Mutating a minibinder against a DUF3244 domain-containing protein

The surface in question belongs to a DUF3244 domain-containing protein, of which the sequence here may be a single domain. It takes in the loop at the start of the chain, the strand that follows, and a few residues from later in the sequence, including the very last. The binder is an 88-residue miniprotein. All structures, and all verdicts on whether a mutation helps, harms or preserves binding, come from computation rather than measurement.

Target sequence: MKEVSLPAAIVHLSVVLPRFSEVGSYNVNVSKDKTGSQIIATGAGNAVERDGGKVSVNVMLDLRAAKPGAYFLATVRGTDNGTYYYPLKIN

Starting binder: MDKYLIKKHAFKKNKNVVKYFEIEATVEDISDEQIKALIKSVFEEAKEEGAKVKAKEKKKGDRYEFYLEARSDNKDEFSVYSFKVIKL

The two are predicted to dock like this:
């Protein structure tokens, strides 16, 4: 399983961050590549610790205008711009 | 406004690293055609990885639910993909 699949719609995401991720401010972007160029959607959220010690961030992303295809979801940590990329398919 | 719960778990385990990616999504104004496309995308992804796919679609009581579960197993590696759509 390489990708997460999302519809081309308004989505309210809960993204579980890597283990030991810092709580606090994050941006979540959807882009066509891993360079941060051509961002098609962005949302901001505050990552909080959940039950079981998981850290997650809730964001809203508007994907309605996205053409079906392969994208990347990026989590960008607000304090140092630390970025993780995840393959994303939009249907 | 209709909301649908979409939940995907995907992880891959080997001797050195457990990869874990978890997203939950609530989606506004999703159409039946978009739901079908999402389900088809999940099946295609599982087949590309050579997984055996088990799919279940259920109507439950007075509520209409789409429930899709794709699973694969092998010796030192397995993937679990669970996708549930509930019209709220």
């Amino acid at each position: 399983m390489k990708e997460v699949s999302l519809p081309a719609a308004i989505v309210h995401l809960s993204v579980v961050l890597p283990r030991f991720s810092e709580v606090g401010s994050y941006n979540v972007n959807v882009s066509k590549d891993k360079t941060g160029s051509q961002i098609i959607a962005t949302g901001a959220g505050n990552a909080v610790e959940r039950d079981g010690g998981k850290v997650s961030v809730n964001v809203m992303l508007d994907l309605r205008a996205a053409k079906p295809g392969a994208y990347f979801l990026a989590t960008v940590r607000g304090t140092d711009n630390g970025t993780y990329y995840y393959p994303l398919k939009i249907n | 406004m209709d909301k649908y719960l979409i939940k995907k778990h995907a992880f891959k385990k080997n001797k050195n690293v457990v990869k874990y990616f978890e997203i939950e999504a609530t989606v506004e104004d999703i159409s039946d055609e978009q739901i079908k496309a999402l389900i088809k995308s999940v099946f295609e992804e599982a087949k590309e990885e050579g997984a055996k796919v088990k799919a279940k679609e259920k109507k439950k009581g007075d509520r209409y639910e789409f429930y899709l579960e794709a699973r694969s197993d092998n010796k030192d590696e397995f993937s679990v993909y669970s996708f549930k759509v509930i019209k709220l």

The starting binder cannot be placed reliably on the target, so it has no contacts to compare with. Each mutant is made from the best design so far and judged against it.

What does A70V, in the binder's fourth strand, do? It scores level with the starting design and is not kept. Valine generally suits a strand better than alanine does, but V70 makes no consistent contact with the target, and the extra bulk brings no apparent benefit.

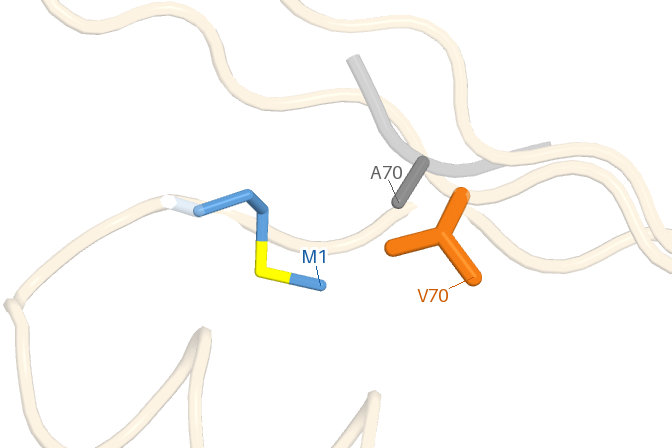
A70V is shown near target M1, with the old side chain in gray, the new one in orange and target residues in blue, as in every close-up. Only one of the repeated predictions is pictured each time, with dashes for its possible hydrogen bonds; the discussion ignores those that don't recur across predictions.

How does L38A, in the binder's first helix, compare? This mutant scores below the starting design. Neither version settles into a reliable position, so no contact explains the drop. Cutting leucine back to a methyl group removes hydrophobic surface, which might matter to the binder's fold or to an interface.

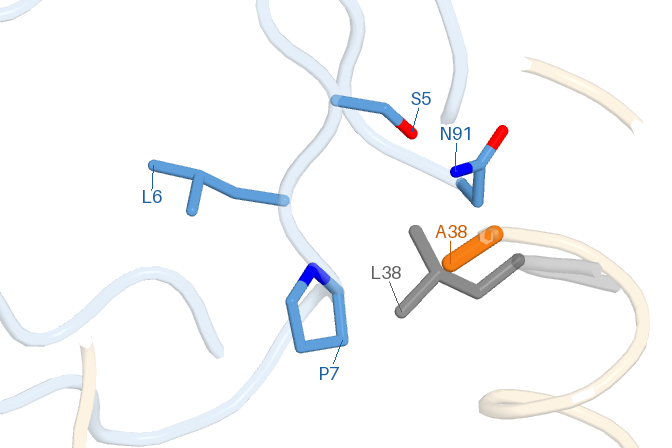
L38A is shown with target S5, L6, P7 and N91.

What about L38W+A46G, both in that helix? The pair is predicted to be tolerated, with no real gain, and is set aside. W38 lies against target S5, L6, P7 and N91 and forms a hydrogen bond to the backbone of L6, while G46 has no lasting contact. Glycine tends to destabilize helices and could be masking a benefit from the tryptophan, but this mutant cannot separate the two.

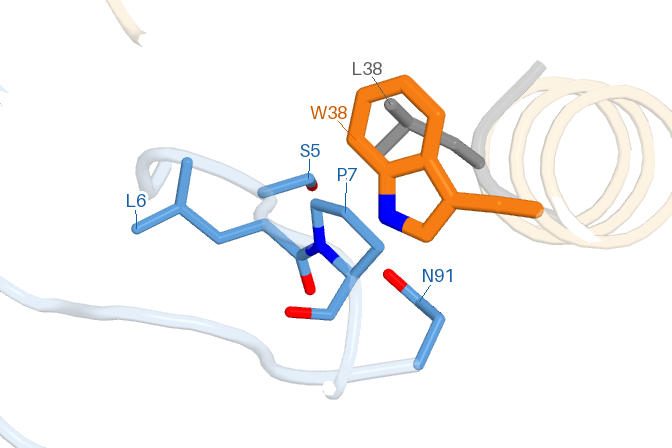
L38W is shown with target S5, L6, P7 and N91.

Does E28Y, in a binder loop, make a difference? Its score is about the same as that of the starting design, which remains the best so far. Y28 rests against target I10 and M60, and its backbone forms a hydrogen bond with that of I10. An aromatic ring suits such nonpolar neighbors, yet these contacts do not translate into a better prediction.

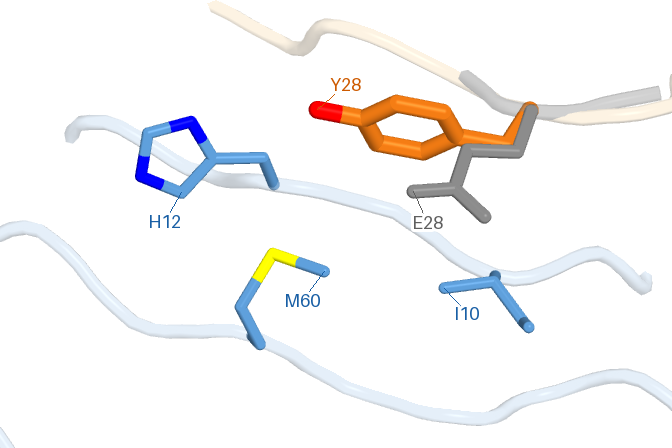
E28Y is shown with target I10, H12 and M60.

What happens with T26L+L38F, which alters the second strand and the first helix? It scores far above the starting design and becomes the best so far. The binder now has a defined position. L26 leans on target H12, and their backbones are hydrogen bonded, as when two strands pair. F38 covers target S5, L6 and P7, where a flat ring is a natural partner for leucine and proline. Either mutation could be responsible, or both, since neither is tested alone.

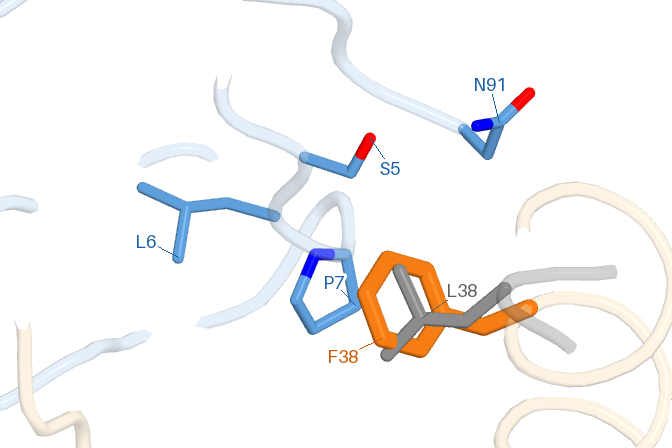
L38F is shown with target S5, L6, P7 and N91.

With those two mutations in place, how does E22L+F38W fare? It is predicted to be damaging and is dropped. Binder E22 forms a salt bridge with target K54. Leucine keeps the backbone hydrogen bond and side-chain contact with target V16, but has no charge to offer the lysine. W38 retains the contacts of phenylalanine, adding target N91 and a hydrogen bond to the L6 backbone, and binder E28 comes against target H12. The lost salt bridge is a plausible cause, though the larger ring may also have a cost.

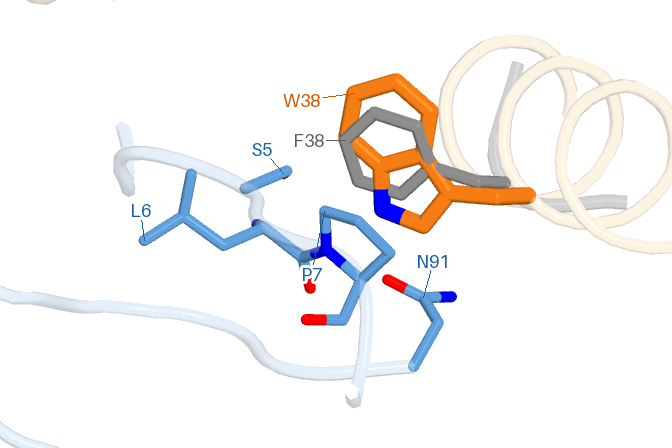
F38W is shown with target S5, L6, P7 and N91.

What is the effect of K12I, in the binder's first strand? The score hardly moves, so lysine stays. K12 lies against target M1, whereas I12 only grazes target K2. Elsewhere, binder Y81 shifts from target K2 to M1, F38 reaches target N91, and L26 loses its side-chain contact with target H12. This part of the interface seems able to rearrange without much consequence.

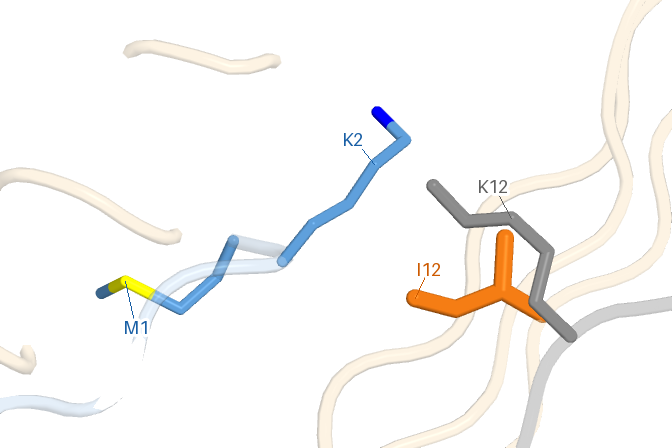
K12I is shown with target M1 and K2.

How does the binder respond to A25G, in its second strand? The mutant scores far below the best design so far and no longer has a reliable position on the target. A25 only brushes target L6, H12 and L13, so its contacts alone hardly account for so large a fall. A likely reason is that glycine's flexibility loosens the strand that pairs with the target, and the missing methyl group may also leave a gap.

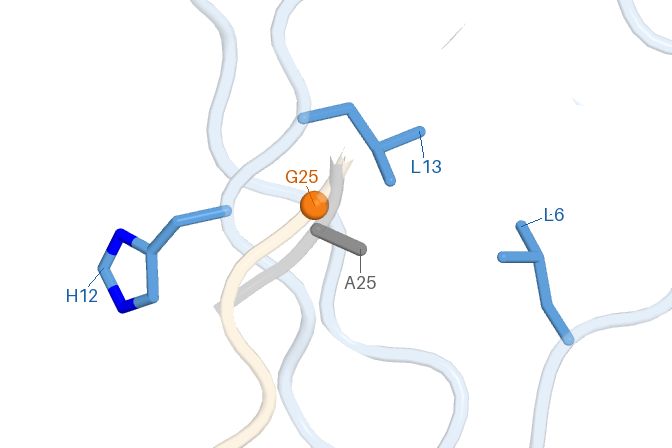
A25G is shown with target L6, H12 and L13.

And F38G, back in the helix? This mutation is predicted to be severely damaging. The ring that covered target S5, L6 and P7 is gone, and the complex can no longer be modelled with confidence. Together with the earlier alanine result, this suggests that position 38 needs a substantial hydrophobic side chain, although glycine may weaken the helix as well.

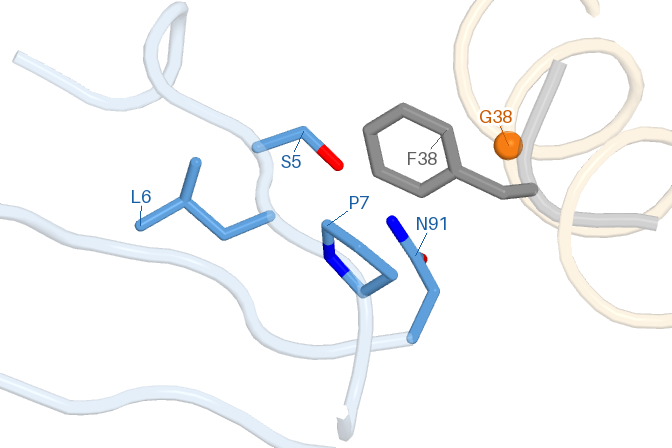
F38G is shown with target S5, L6, P7 and N91.

Where does Y20D+L26M, both in the second strand, land? It scores below the best design so far. Y20 makes glancing contact with target K54, and D20, despite a charge that could complement the lysine, finds no steady partner. M26 keeps both the backbone bond and the side-chain contact with target H12. Farther off, binder E49 loses its salt bridge with target K2, while F38 gains target N91. Aspartate is a poor strand former, which makes it a suspect, but methionine cannot be cleared.

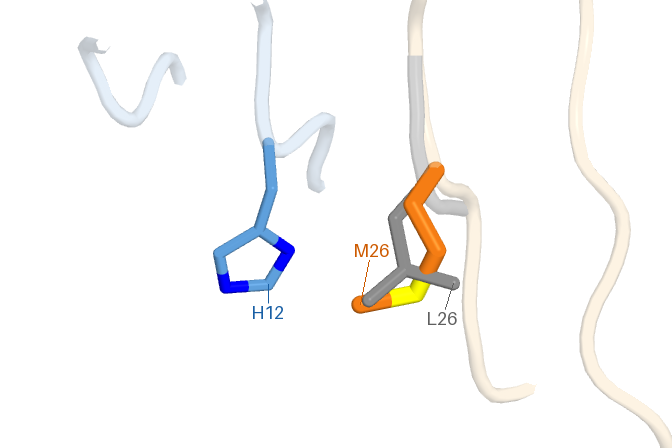
L26M is shown with target H12.

What comes of F21H+E28D, in the second strand and the loop after it? The combination is predicted to be damaging. F21 sits against target V4 and Y86, and the smaller, more polar histidine holds no steady contact. Position 28 skims target I10 and H12 with either acidic residue. Binder L26 also slips off the side chain contact with target H12, while F38 picks up target N91. The loss of hydrophobic contact at position 21 is the likelier explanation, though it is not isolated here.

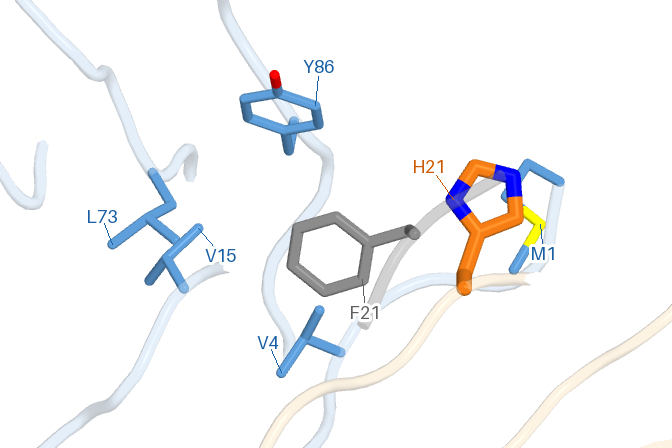
F21H is shown with target M1, V4, V15, L73 and Y86.

What does I6T, in the first strand, do? It scores far below the best design so far, and the binder loses its defined position. I6 presses against target P7, the same proline that binder F38 covers. Threonine is branched like isoleucine but is smaller and carries a hydroxyl group, so the result suggests that this spot depends on a fully nonpolar side chain.

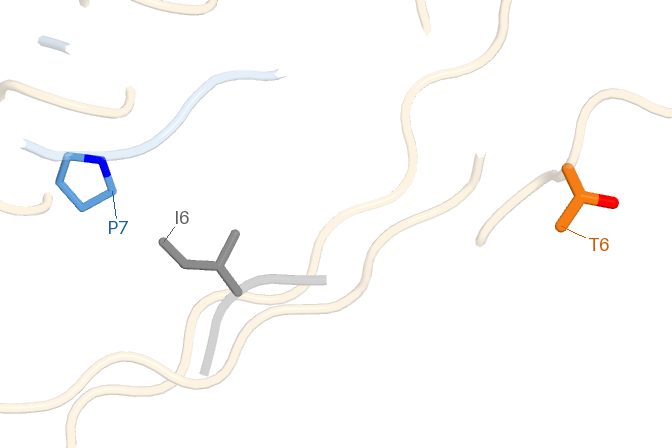
I6T is shown with target P7, with the mutant superimposed on the earlier design's position.

What does the same substitution do in the second strand, as I23T? It is predicted to be strongly advantageous, and the mutant becomes the best design so far. I23 contacts target L13 and V15, and T23 keeps both and adds target V4. Binder K8 moves its hydrogen bond from the backbone of target E3 to that of K2, rests against E3 and bonds to S5. Binder E45 is no longer close to the like charge of target E3, and L26 gives up its side-chain contact with target H12. A smaller residue that still favors a strand may let the two proteins seat more comfortably. No hydrogen bond from the new hydroxyl to the target appears, so size seems a better explanation than polarity.

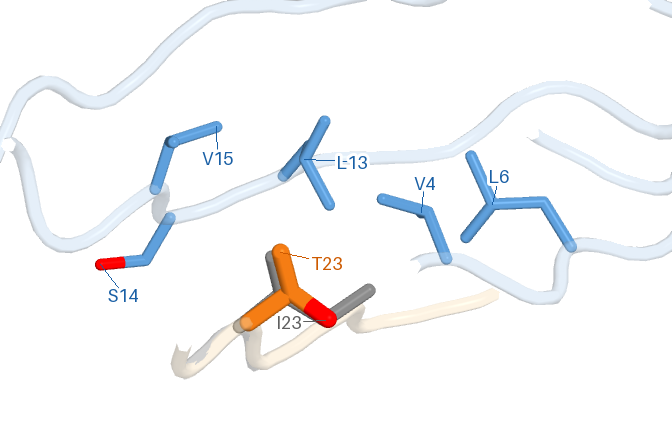
I23T is shown with target V4, L6, L13, S14 and V15.

With T23 carried forward, what follows from the charge reversal K8E, in the first strand? It scores above the best design so far and takes its place. K8 touches target E3 and V4, with hydrogen bonds to the K2 backbone and to S5. E8 lies along target V4 and S5 and bonds to the S5 backbone. Glutamate can accept a hydrogen bond from a backbone amide, which the lysine side chain cannot, and this may suit the target's opening loop. There are wider shifts too: binder K12 gains target M1, F38 gains N91, F21 trades E3 and V15 for L73, and V27 leaves P7. The gain may therefore not be wholly local.

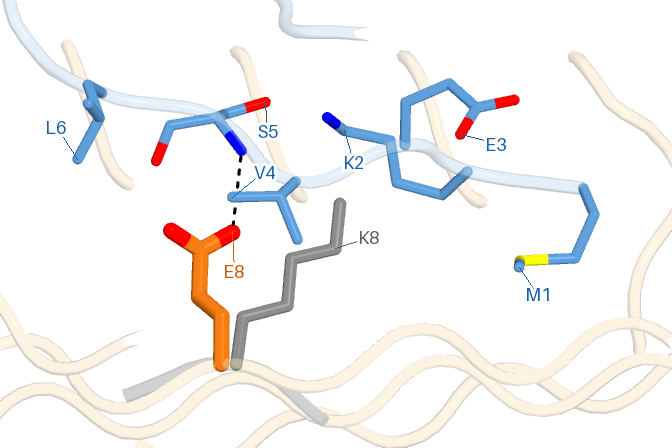
K8E is shown with target M1, K2, E3, V4, S5 and L6.

Does K19Q, in the second strand, alter the picture? It is predicted to be tolerated but offers no clear advantage, and it is not kept. K19 has no consistent target contact, and Q19 just reaches target P87, while binder V27 regains target P7. The position appears to lie at the rim, where either long polar side chain will serve.

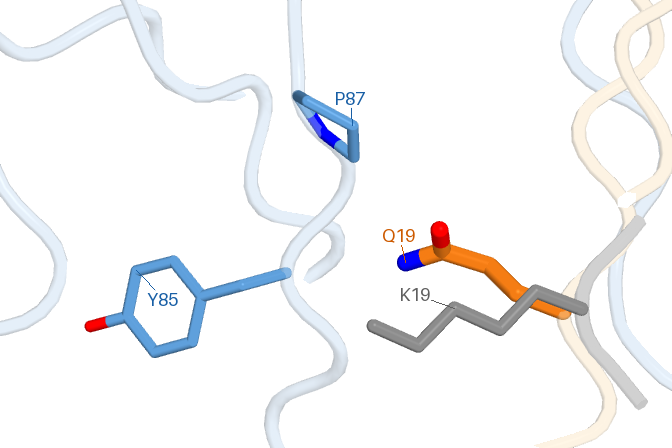
K19Q is shown with target Y85 and P87.

How does F21W fare? It scores below the best design so far. Tryptophan keeps the contacts of phenylalanine with target V4, L73 and Y86, adds V15 and P87, and forms a hydrogen bond to the P87 backbone. Elsewhere, binder T23 gains target V15, V27 moves from target V11 to P7, and E45 loses its hydrogen bond with target N91. The bigger ring may nudge the binder out of its preferred seat, so touching more of the target need not improve predicted binding.

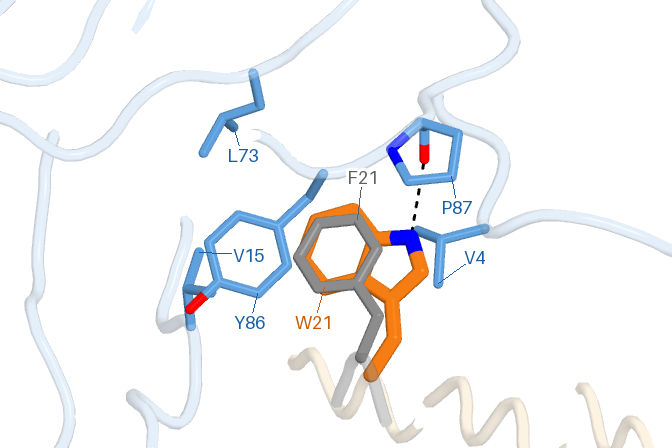
F21W is shown with target V4, V15, L73, Y86 and P87.

The best design overall carries K8E+I23T+T26L+L38F. It scores far above the starting binder, and its interface is modelled with confidence.

Final binder: MDKYLIKEHAFKKNKNVVKYFETEALVEDISDEQIKAFIKSVFEEAKEEGAKVKAKEKKKGDRYEFYLEARSDNKDEFSVYSFKVIKL

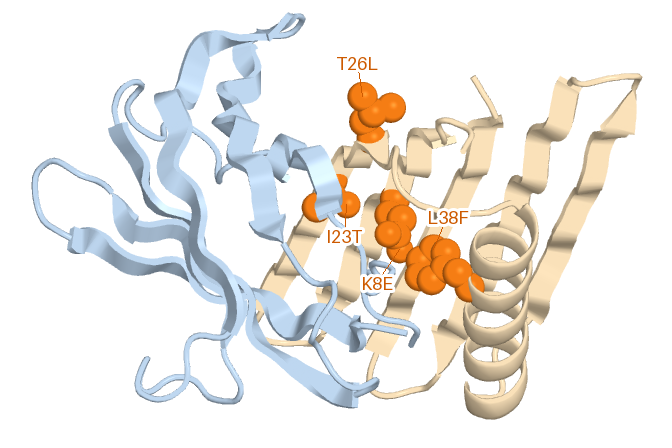
The whole final complex is shown with the target in pale blue, the binder in pale orange and the side chains that differ from the start as orange spheres.

The predictions favor a binder that lays a strand alongside the target's, with the backbones of binder E22, E24 and L26 bonded to target V16, S14 and H12. Along that strand they favor phenylalanine at 21 against target V4, L73 and Y86, threonine rather than isoleucine at 23 against target V4 and L13, and alanine rather than glycine at 25. Glutamate at 22, paired with target K54, and leucine at 26 are worth retaining, though both are changed only alongside other mutations.

Around target P7, the predictions call for hydrophobic cover from isoleucine at binder position 6 and a large side chain at 38, with phenylalanine in the best design. Glutamate is preferred to lysine at binder position 8, beside the backbone of target S5. Binder S41, E45 and E49 add polar contacts to the target's two ends, at M1, K2 and N91, but their importance is untested. Binder positions 12 and 19 accept the substitutions tried. The changes to avoid are glycine at 25, glycine or alanine at 38, threonine at 6 and tryptophan at 21, and probably also histidine at 21 and aspartate at 20.